# Reshaping a nanobody against a bacterial GIY-YIG domain-containing protein

The nanobody covers a patch of its target, a bacterial GIY-YIG domain-containing protein, where β-strands lie beside a helix. Leucine, isoleucine and aromatic side chains make this surface largely hydrophobic, with lysine and glutamate adding charge. All structures and binding outcomes described here come from computation, not measurement.

Target sequence: MINSVNKKNWCIYILLCRDGSLYTGSTNDLENRIKTHSLGKGAKYTRSRLPVKLFYFENLINQSEALKREAQIKKLSRKEKLKLSK

Starting nanobody: QVQLVETGGGLVQPGGSLRLSCTASGFTFSRYAMNWVRQAPGKGLEWLSGISGVFGSTYYADSVKGRFTISRDNAKNTLYLQMNSLQPDDTAVYFCAKDVFLYVPGRPSLDDLDYWGQGTQVTVSS

A model of the two together, with the target as the first chain:
């Protein structure tokens, strides 16, 4: 459910980086996390690959489920990750 | 099937105002970034403004900042562009376009705009 992006709901997200690569993360505050990435204060991977764009997200019930889903997504190939938006 | 239909164009005097509407169907409108782009006679495409689906963040080209306001009504699947202080060089066909991404900070790549409406003509003439 994405009725309020400012709610402290756990989610996973995928960013498209400047170099075309995909970055997967999880958070309970998606808007603030993307802002942090965009300011160059996020993960080392994204800091050298700005700007980033939000490609995909999905909400999870809690942190444990978000971490499990993040791990599942990180095992996917790039082609499989791109299909998630379909 | 994705469809975007622009309305609200017309003839207006310099200094006038118009509000454009774009009705969307065939996709989950509320999730995607949406944009307005125009093409003046004999010119290339010019991005004007964008609005994210998930956060409601808005972005504007310098040429229209302060005069144009983008908004959306997700319940009506409708994107809007309020245009104030129109000048003759705002004369163009105005397009509504969907981004493939859910959020793009600032100016999008036009190549990422995967669906476009047919456009609506705006003519600013004394």
């Amino acid at each position: 459910m994405i009725n309020s992006v400012n709610k402290k709901n756990w989610c996973i997200y995928i960013l498209l980086c400047r170099d075309g690569s995909l970055y997967t993360g999880s958070t309970n505050d998606l808007e603030n996390r993307i802002k942090t990435h965009s300011l160059g204060k996020g993960a080392k991977y994204t800091r050298s690959r700005l700007p980033v764009k939000l490609f995909y997200f999905e909400n999870l019930i809690n942190q444990s489920e978000a971490l499990k889903r993040e791990a599942q997504i990180k095992k996917l190939s790039r082609k499989e990750k791109l299909k998630l938006s379909k | 099937q994705v469809q975007l239909v622009e309305t609200g164009g017309g003839l207006v005097q310099p200094g006038g105002s118009l509000r454009l509407s774009c009705t969307a169907s065939g996709f989950t409108f509320s999730r995607y970034a949406m944009n307005w782009v125009r093409q003046a006679p004999g010119k290339g495409l010019e991005w004007l403004s964008g609005i994210s689906g998930v956060f409601g963040s808005t972005y504007y080209a310098d040429s229209v900042k302060g005069r144009f306001t983008i908004s959306r009504d997700n319940a009506k699947n409708t994107l809007y562009l309020q245009m104030n202080s129109l000048q003759p060089d705002d004369t163009a066909v105005y397009f509504c376009a969907k981004d493939v991404f859910l959020y793009v900070p600032g100016r999008p790549s036009l190549d990422d705009l995967d669906y476009w409406g047919q456009g609506t003509q705006v003519t600013v003439s004394s």

Residues are numbered sequentially along each chain, not by an antibody scheme.

Of the nanobody's three binding loops, CDR3 provides most of the starting interface. Its Leu102 and Tyr103 form backbone hydrogen bonds with target Leu54, Phe101 lies across the strands, and Asp112 makes a salt bridge with target Lys53. From CDR2, Val54 meets target Phe57 and Phe55 rests against the helix. The target has its own Phe55, on a strand.

Each step applies swaps to the running best, initially this design.

## Step 1: Arg31Phe, Val54Trp, Leu102Gln

With one swap in each loop, the design ranks far lower, and its position on the target becomes uncertain. Binder Arg31 and Val54 originally touch target Phe57, while Leu102 lies along target residues 54 to 57. Polar glutamine may suit that hydrophobic stretch poorly, though the new rings could also crowd it.

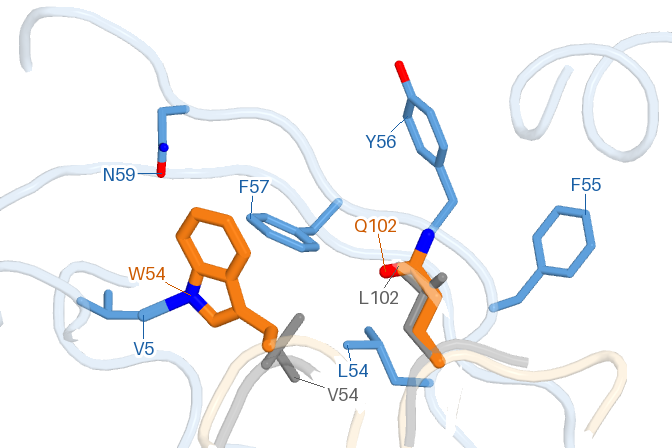
Leu102Gln and Val54Trp near target Leu54 to Phe57, with old side chains gray, new ones orange and target residues blue. Throughout, dashed lines are the polar contacts of just the one model drawn; only those that persist from model to model count as bonds in the text.

## Step 2: Phe55Lys, Val104Asp, Pro105Phe

These CDR2 and CDR3 swaps are predicted to be very harmful, and no reliable complex emerges. Lysine replaces the ring covering target Leu30, Glu31 and Ile34, plausibly leaving a hydrophobic patch unmatched. The new aspartate, at a position that adjoins target Lys53, does not rescue the combination.

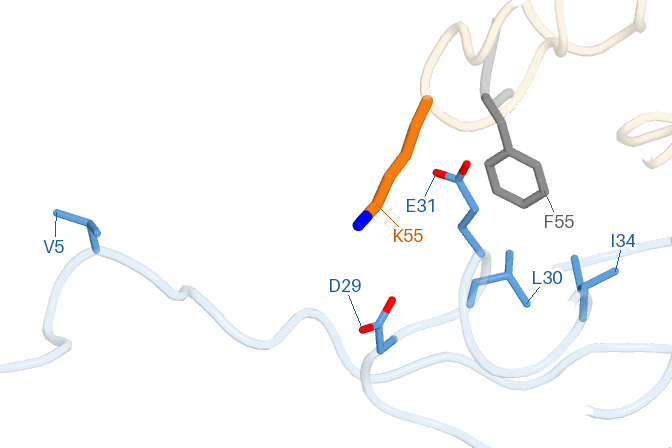
Phe55Lys near target Leu30, Glu31 and Ile34.

## Step 3: Phe55Asn, Ser109Val, Asp112Gln

This variant also ranks far lower and cannot be placed with confidence. It gives up both the CDR2 ring against the helix and the CDR3 charge paired with target Lys53. Either loss could matter.

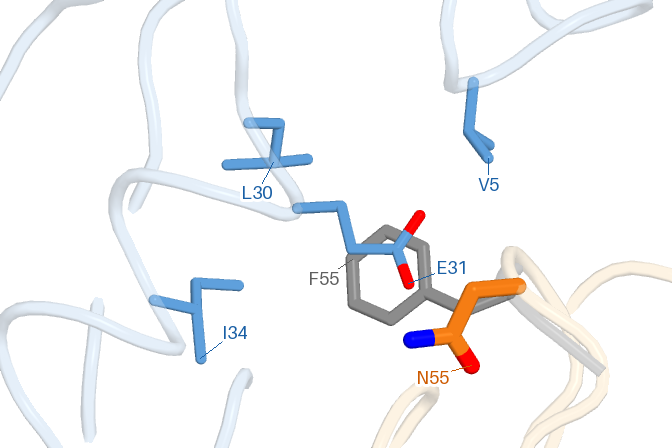
Phe55Asn, laid onto the earlier design's pose, near target Leu30, Glu31 and Ile34.

## Step 4: Val100Arg, Val104Gln, Pro105Glu

Three polar swaps in CDR3 give a design that ranks far higher, and all are carried forward. Where Pro105 only grazes target Ser38 and Val52, Glu105 settles against Ser38. Gln104 keeps the contact with target Lys53, and Arg100 finds no steady partner. Glutamate may suit the polar end of the helix, near target Lys35, but the gain belongs to the group.

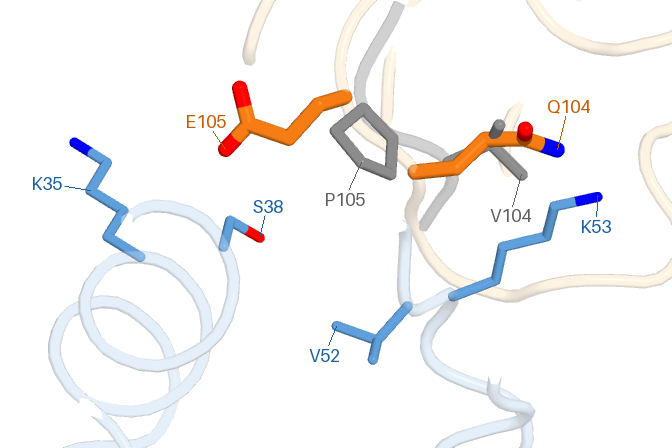
Pro105Glu and Val104Gln near target Lys35, Ser38, Val52 and Lys53.

## Step 5: Arg31Lys, Tyr32His, Tyr103Asn

Together, these CDR1 and CDR3 swaps are predicted to be very harmful. Asn103 still hydrogen-bonds to target Leu54 but loses tyrosine's contact with Ile34. Lys31 touches target Phe57 without the hydrogen bond that arginine makes to its backbone, and Gln104 leaves target Lys53. The shorter side chains may lack the necessary reach.

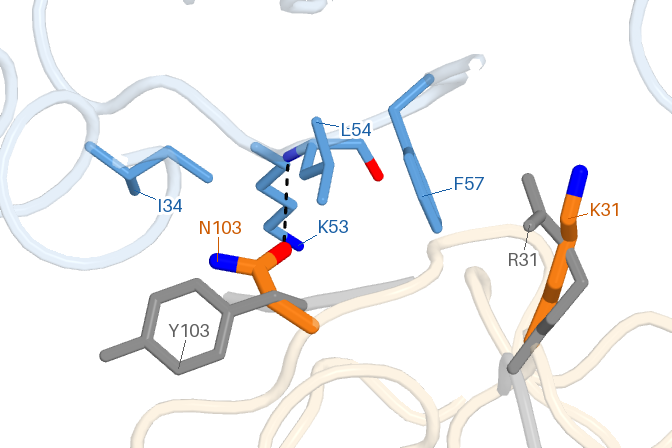
Tyr103Asn and Arg31Lys near target Ile34, Leu54 and Phe57.

## Step 6: Ala33Ile, Val54Ile, Leu113Phe

With a larger hydrophobic residue in each loop, the design ranks higher and becomes the running best. Ile54 stays against target Phe57, and Glu105 gains contact with target Lys35. Neither Ile33 nor Phe113 steadily touches the target, so any contribution from them is probably indirect, perhaps through support of the loops.

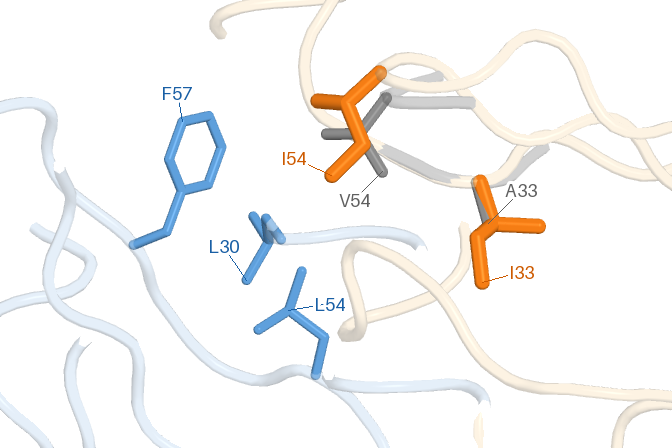
Val54Ile and Ala33Ile with target Leu30, Leu54 and Phe57.

## Step 7: Tyr32Glu

This single CDR1 swap ranks lower. Tyrosine's light touch on target Ser85 disappears, as does the contact between binder Glu105 and target Lys35. These small changes explain little, though the ring may help hold the loops in shape.

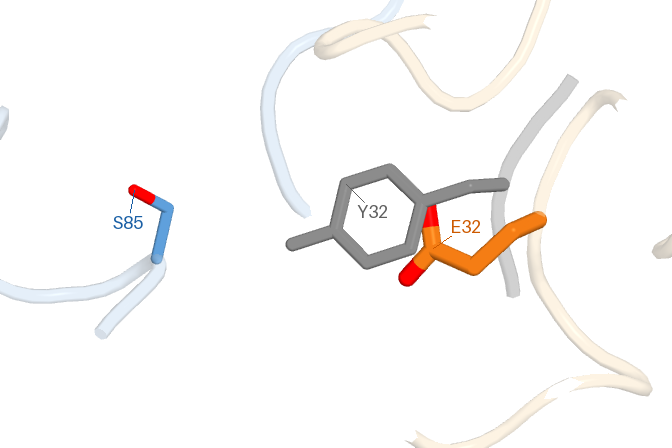
Tyr32Glu with target Ser85.

## Step 8: Phe101Ile

Isoleucine at this CDR3 position is predicted to be helpful and joins the running best. Phenylalanine touches target Leu16, Lys53, Leu54 and Phe55, whereas isoleucine keeps only Leu16 and Lys53. Broader contact is therefore not always favored: a compact, branched side chain may fit more comfortably beside the paired backbones.

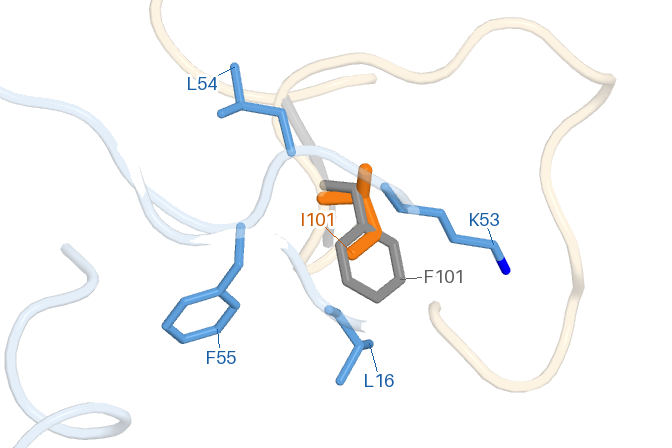
Phe101Ile near target Leu16, Lys53, Leu54 and Phe55.

## Step 9: Ile101Phe, Gln104Val, Glu105Pro

Restoring three starting residues in CDR3 makes the design rank lower. Phe101 regains target Leu54 and Phe55, Val104 stays on Lys53, and Pro105 only brushes Ser38, Pro51 and Val52. The result agrees with step 8, and looser contact at target Ser38 may add to the cost.

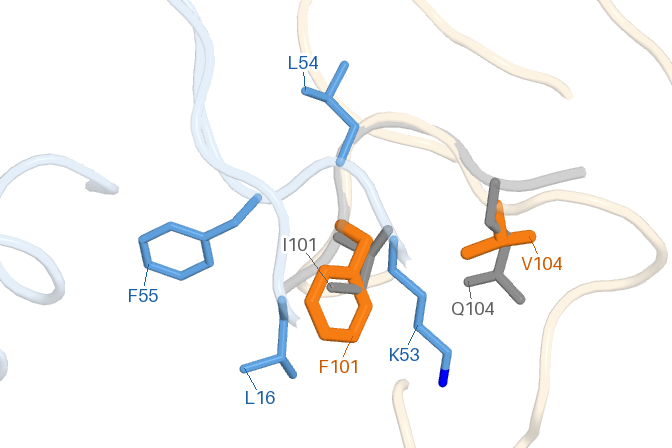
Ile101Phe and Gln104Val near target Leu16, Lys53, Leu54 and Phe55.

## Step 10: Ile101Trp

Tryptophan here ranks far lower, although it keeps target Leu16 and Lys53 and adds target Phe55. Single swaps now favor isoleucine over both aromatic residues, with the larger faring worse, which suggests limited room.

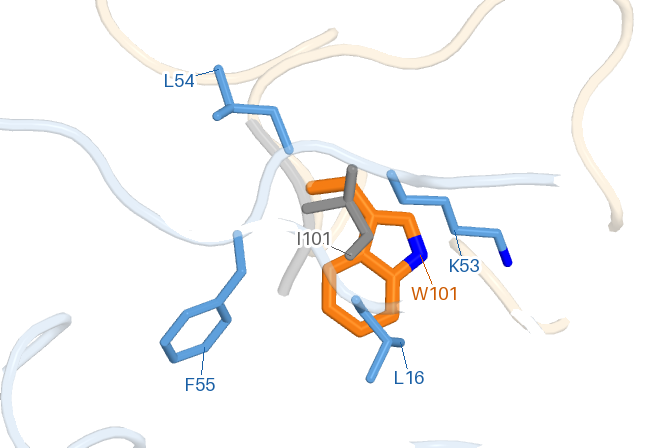
Ile101Trp near target Leu16, Lys53, Leu54 and Phe55.

## Step 11: Arg31Trp, Phe55Thr, Gln104Trp

These swaps across all three loops are predicted to be very harmful. Binder Trp31 and Ile54 both lose target Phe57, and Thr55 trades target Leu30 and Glu31 for Ile2. Trp104 reaches target Pro51 as well as Lys53, which apparently cannot offset the disruption of CDR1 and CDR2.

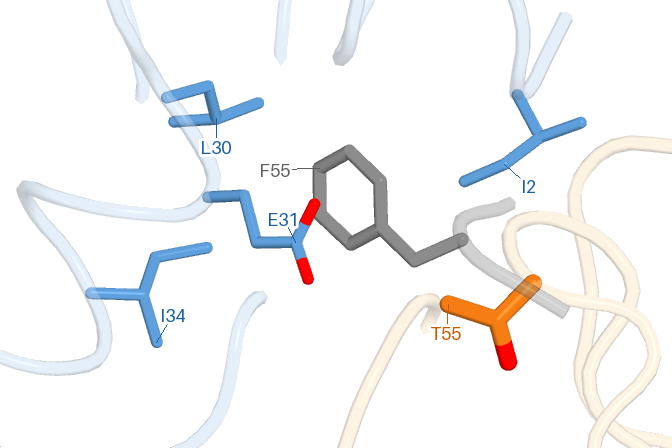
Phe55Thr with target Ile2, Leu30, Glu31 and Ile34.

## Step 12: Arg31Tyr, Phe55Trp, Gln104Asn

A different trio at the same positions ranks lower. Trp55 extends the helix contact to target Ile34, Asn104 stays on Lys53, and binder Tyr32 gains a hydrogen bond to target Ser85. Tyr31, however, loses arginine's packing and hydrogen bond with target Phe57, a plausible source of the decline.

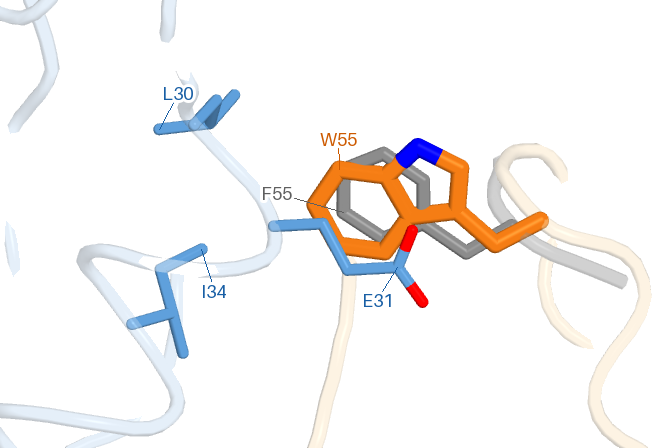
Phe55Trp near target Leu30, Glu31 and Ile34.

## Step 13: Phe55Leu, Arg100Glu, Asp112Gly

This combination ranks far lower and yields no dependable binding geometry. CDR2 loses its ring against the helix, while CDR3 loses the partner for target Lys53 and reverses a charge at the fringe of the interface. Glycine may also loosen the loop.

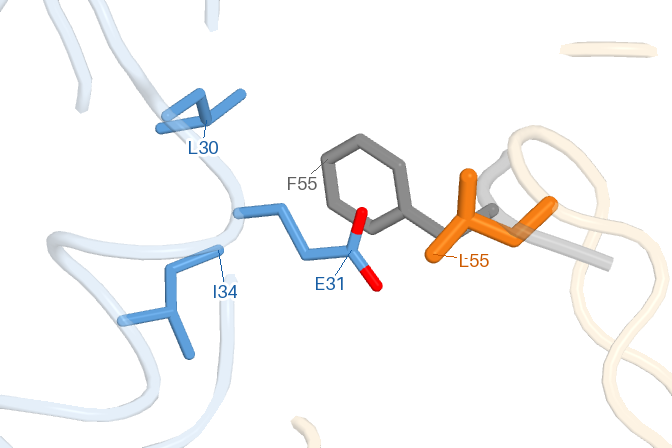
Phe55Leu, laid onto the earlier design's pose, near target Leu30, Glu31 and Ile34.

## Step 14: Arg100Glu, Leu102Phe, Gln104Val

These CDR3 swaps are predicted to be harmful. Phe102 preserves leucine's backbone bond and strand contacts, Val104 remains on target Lys53, and Glu100 skims target Leu16 and Phe55. Binder Phe55, Ile101 and Asp112 even gain packing, so the contacts do not explain the result.

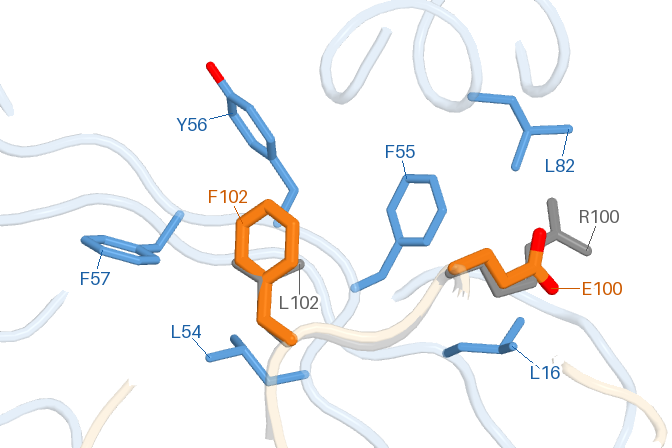
Leu102Phe and Arg100Glu near target Leu16 and Leu54 to Phe57.

## Step 15: Leu102Tyr, Gln104Tyr, Tyr115Asp

With these CDR3 changes, the design ranks far lower. Tyr102 retains target residues 54 to 57, Tyr104 retains Lys53, and Asp115 just reaches target Lys86. Again no lost contact accounts for the drop, although this step and step 14 both hint that an aromatic ring fits binder position 102 less well than leucine.

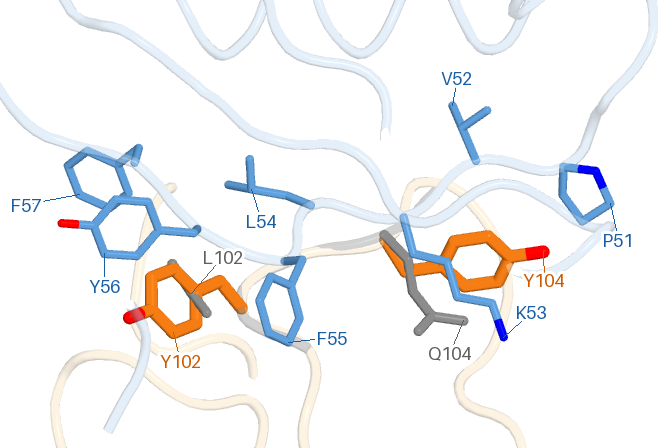
Leu102Tyr and Gln104Tyr along target Pro51 to Phe57.

## Step 16: Arg31Met, Tyr103Met, Asp112Phe

Three hydrophobic swaps in CDR1 and CDR3 are predicted to be very harmful. Met103 keeps tyrosine's contacts, but Met31 loses the hydrogen bond to target Phe57, and Phe112 exchanges the salt bridge for contact with target Leu16. Binder Arg100 moves against target Phe55, while binder Phe55 leaves target Leu30. Added packing seems a poor substitute for the polar links.

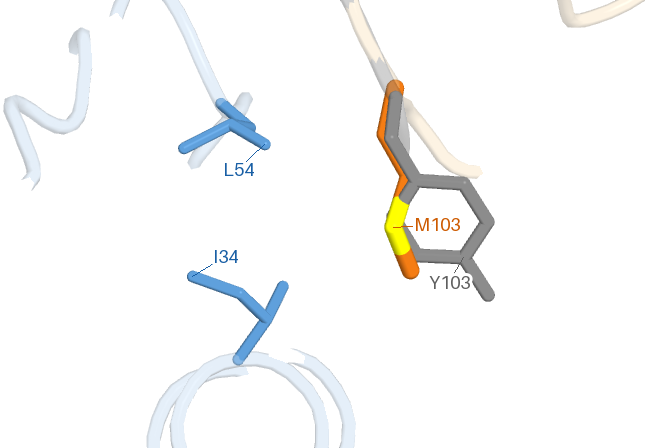
Tyr103Met near target Ile34 and Leu54.

## Step 17: Gln104Val

Alone, this CDR3 reversion is predicted to be harmless: it ranks about the same, and the running best keeps glutamine. Both side chains lie against target Lys53. The gain in step 4 therefore probably owes more to Arg100, Glu105 or both, and the declines in steps 9 and 14 to valine's companion swaps.

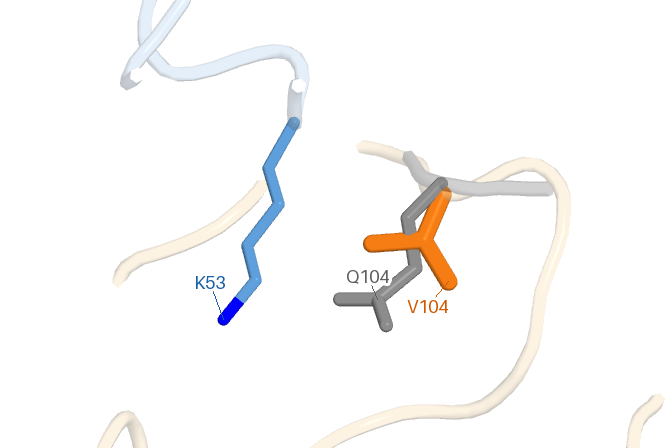
Gln104Val beside target Lys53.

## Step 18: Ile101Phe, Tyr103Phe, Gln104Val

This CDR3 variant ranks lower. Phe103 keeps target Ile34 and Leu54, including the backbone bond, while Phe101 again spreads onto target Leu54 and Phe55. Since Val104 appears neutral and Phe101 is already disfavored, the result says little about the tyrosine hydroxyl.

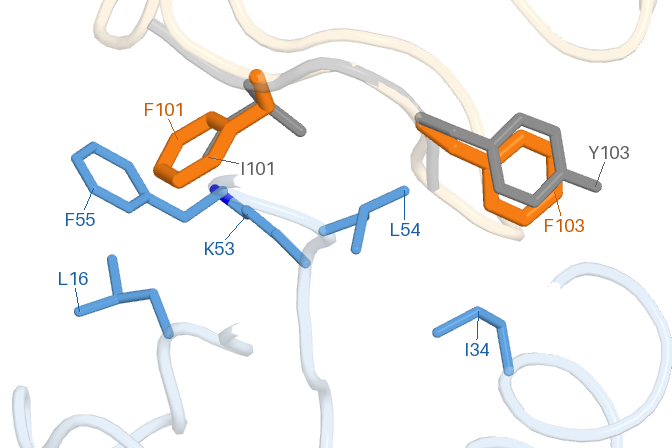
Ile101Phe and Tyr103Phe near target Leu16, Ile34 and Lys53 to Phe55.

## Step 19: Ile101Leu, Glu105Pro, Phe113Leu

Combined, these CDR3 swaps are predicted to be harmful. Leu101 adds target Phe55, Pro105 only grazes Ser38 and Val52, and position 113 still has no steady partner. Isoleucine's shape may matter as well as its size, but the two reversions could equally explain the decline.

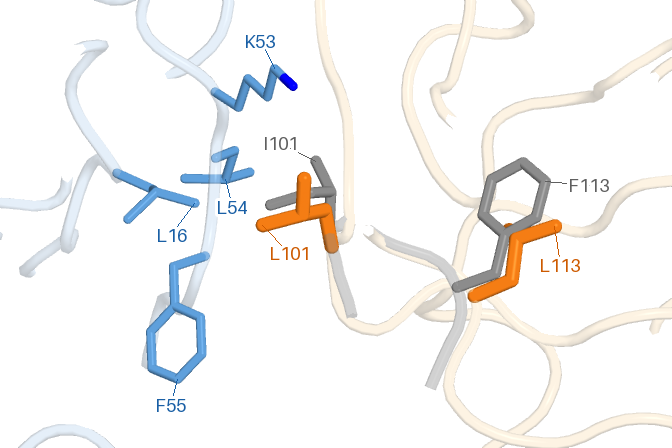
Ile101Leu and Phe113Leu with target Leu16 and Lys53 to Phe55.

## The resulting design

The overall best is the design from step 8, which ranks far higher than the start and has a confidently predicted interface. It carries Ala33Ile, Val54Ile, Val100Arg, Phe101Ile, Val104Gln, Pro105Glu and Leu113Phe.

Final sequence: QVQLVETGGGLVQPGGSLRLSCTASGFTFSRYIMNWVRQAPGKGLEWLSGISGIFGSTYYADSVKGRFTISRDNAKNTLYLQMNSLQPDDTAVYFCAKDRILYQEGRPSLDDFDYWGQGTQVTVSS

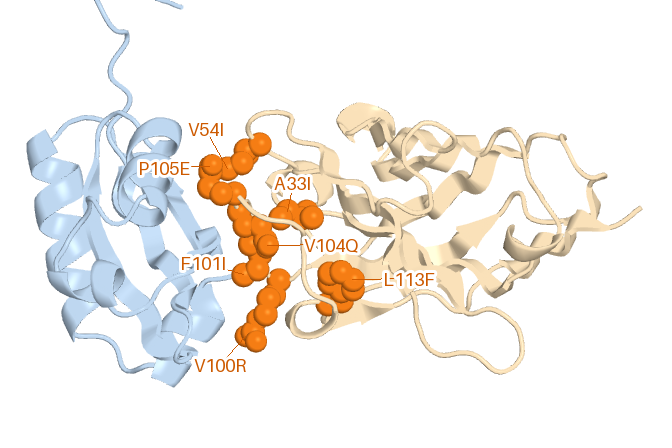
The final complex, with target pale blue, binder pale orange and side chains that differ from the start as orange spheres.

## What this target wants from a binder

The predictions favor a CDR3 that pairs its backbone with target Leu54 and surrounds that pairing with well-sized hydrophobic groups: compact isoleucine at 101, leucine at 102, and tyrosine at 103 reaching target Ile34. In CDR2, they favor isoleucine at 54 against target Phe57 and an aromatic ring at 55 against the helix.

Polar links complete the modelled interface. Binder Arg31 bonds to the backbone of target Phe57, Thr28 and Tyr32 bond to that of target Lys86, Asp112 pairs with target Lys53, and Glu105 rests on target Ser38. Binder position 104 accepts glutamine or valine.

The predictions disfavor aromatic bulk at binder position 101 and glutamate at 32, both tested alone. Grouped swaps argue, less directly, against replacing Arg31, Leu102 or Asp112, removing the ring at 55, shortening 103 to asparagine, or restoring proline at 105. On this surface, they favor good fit and preserved polar links over simply touching more of the target.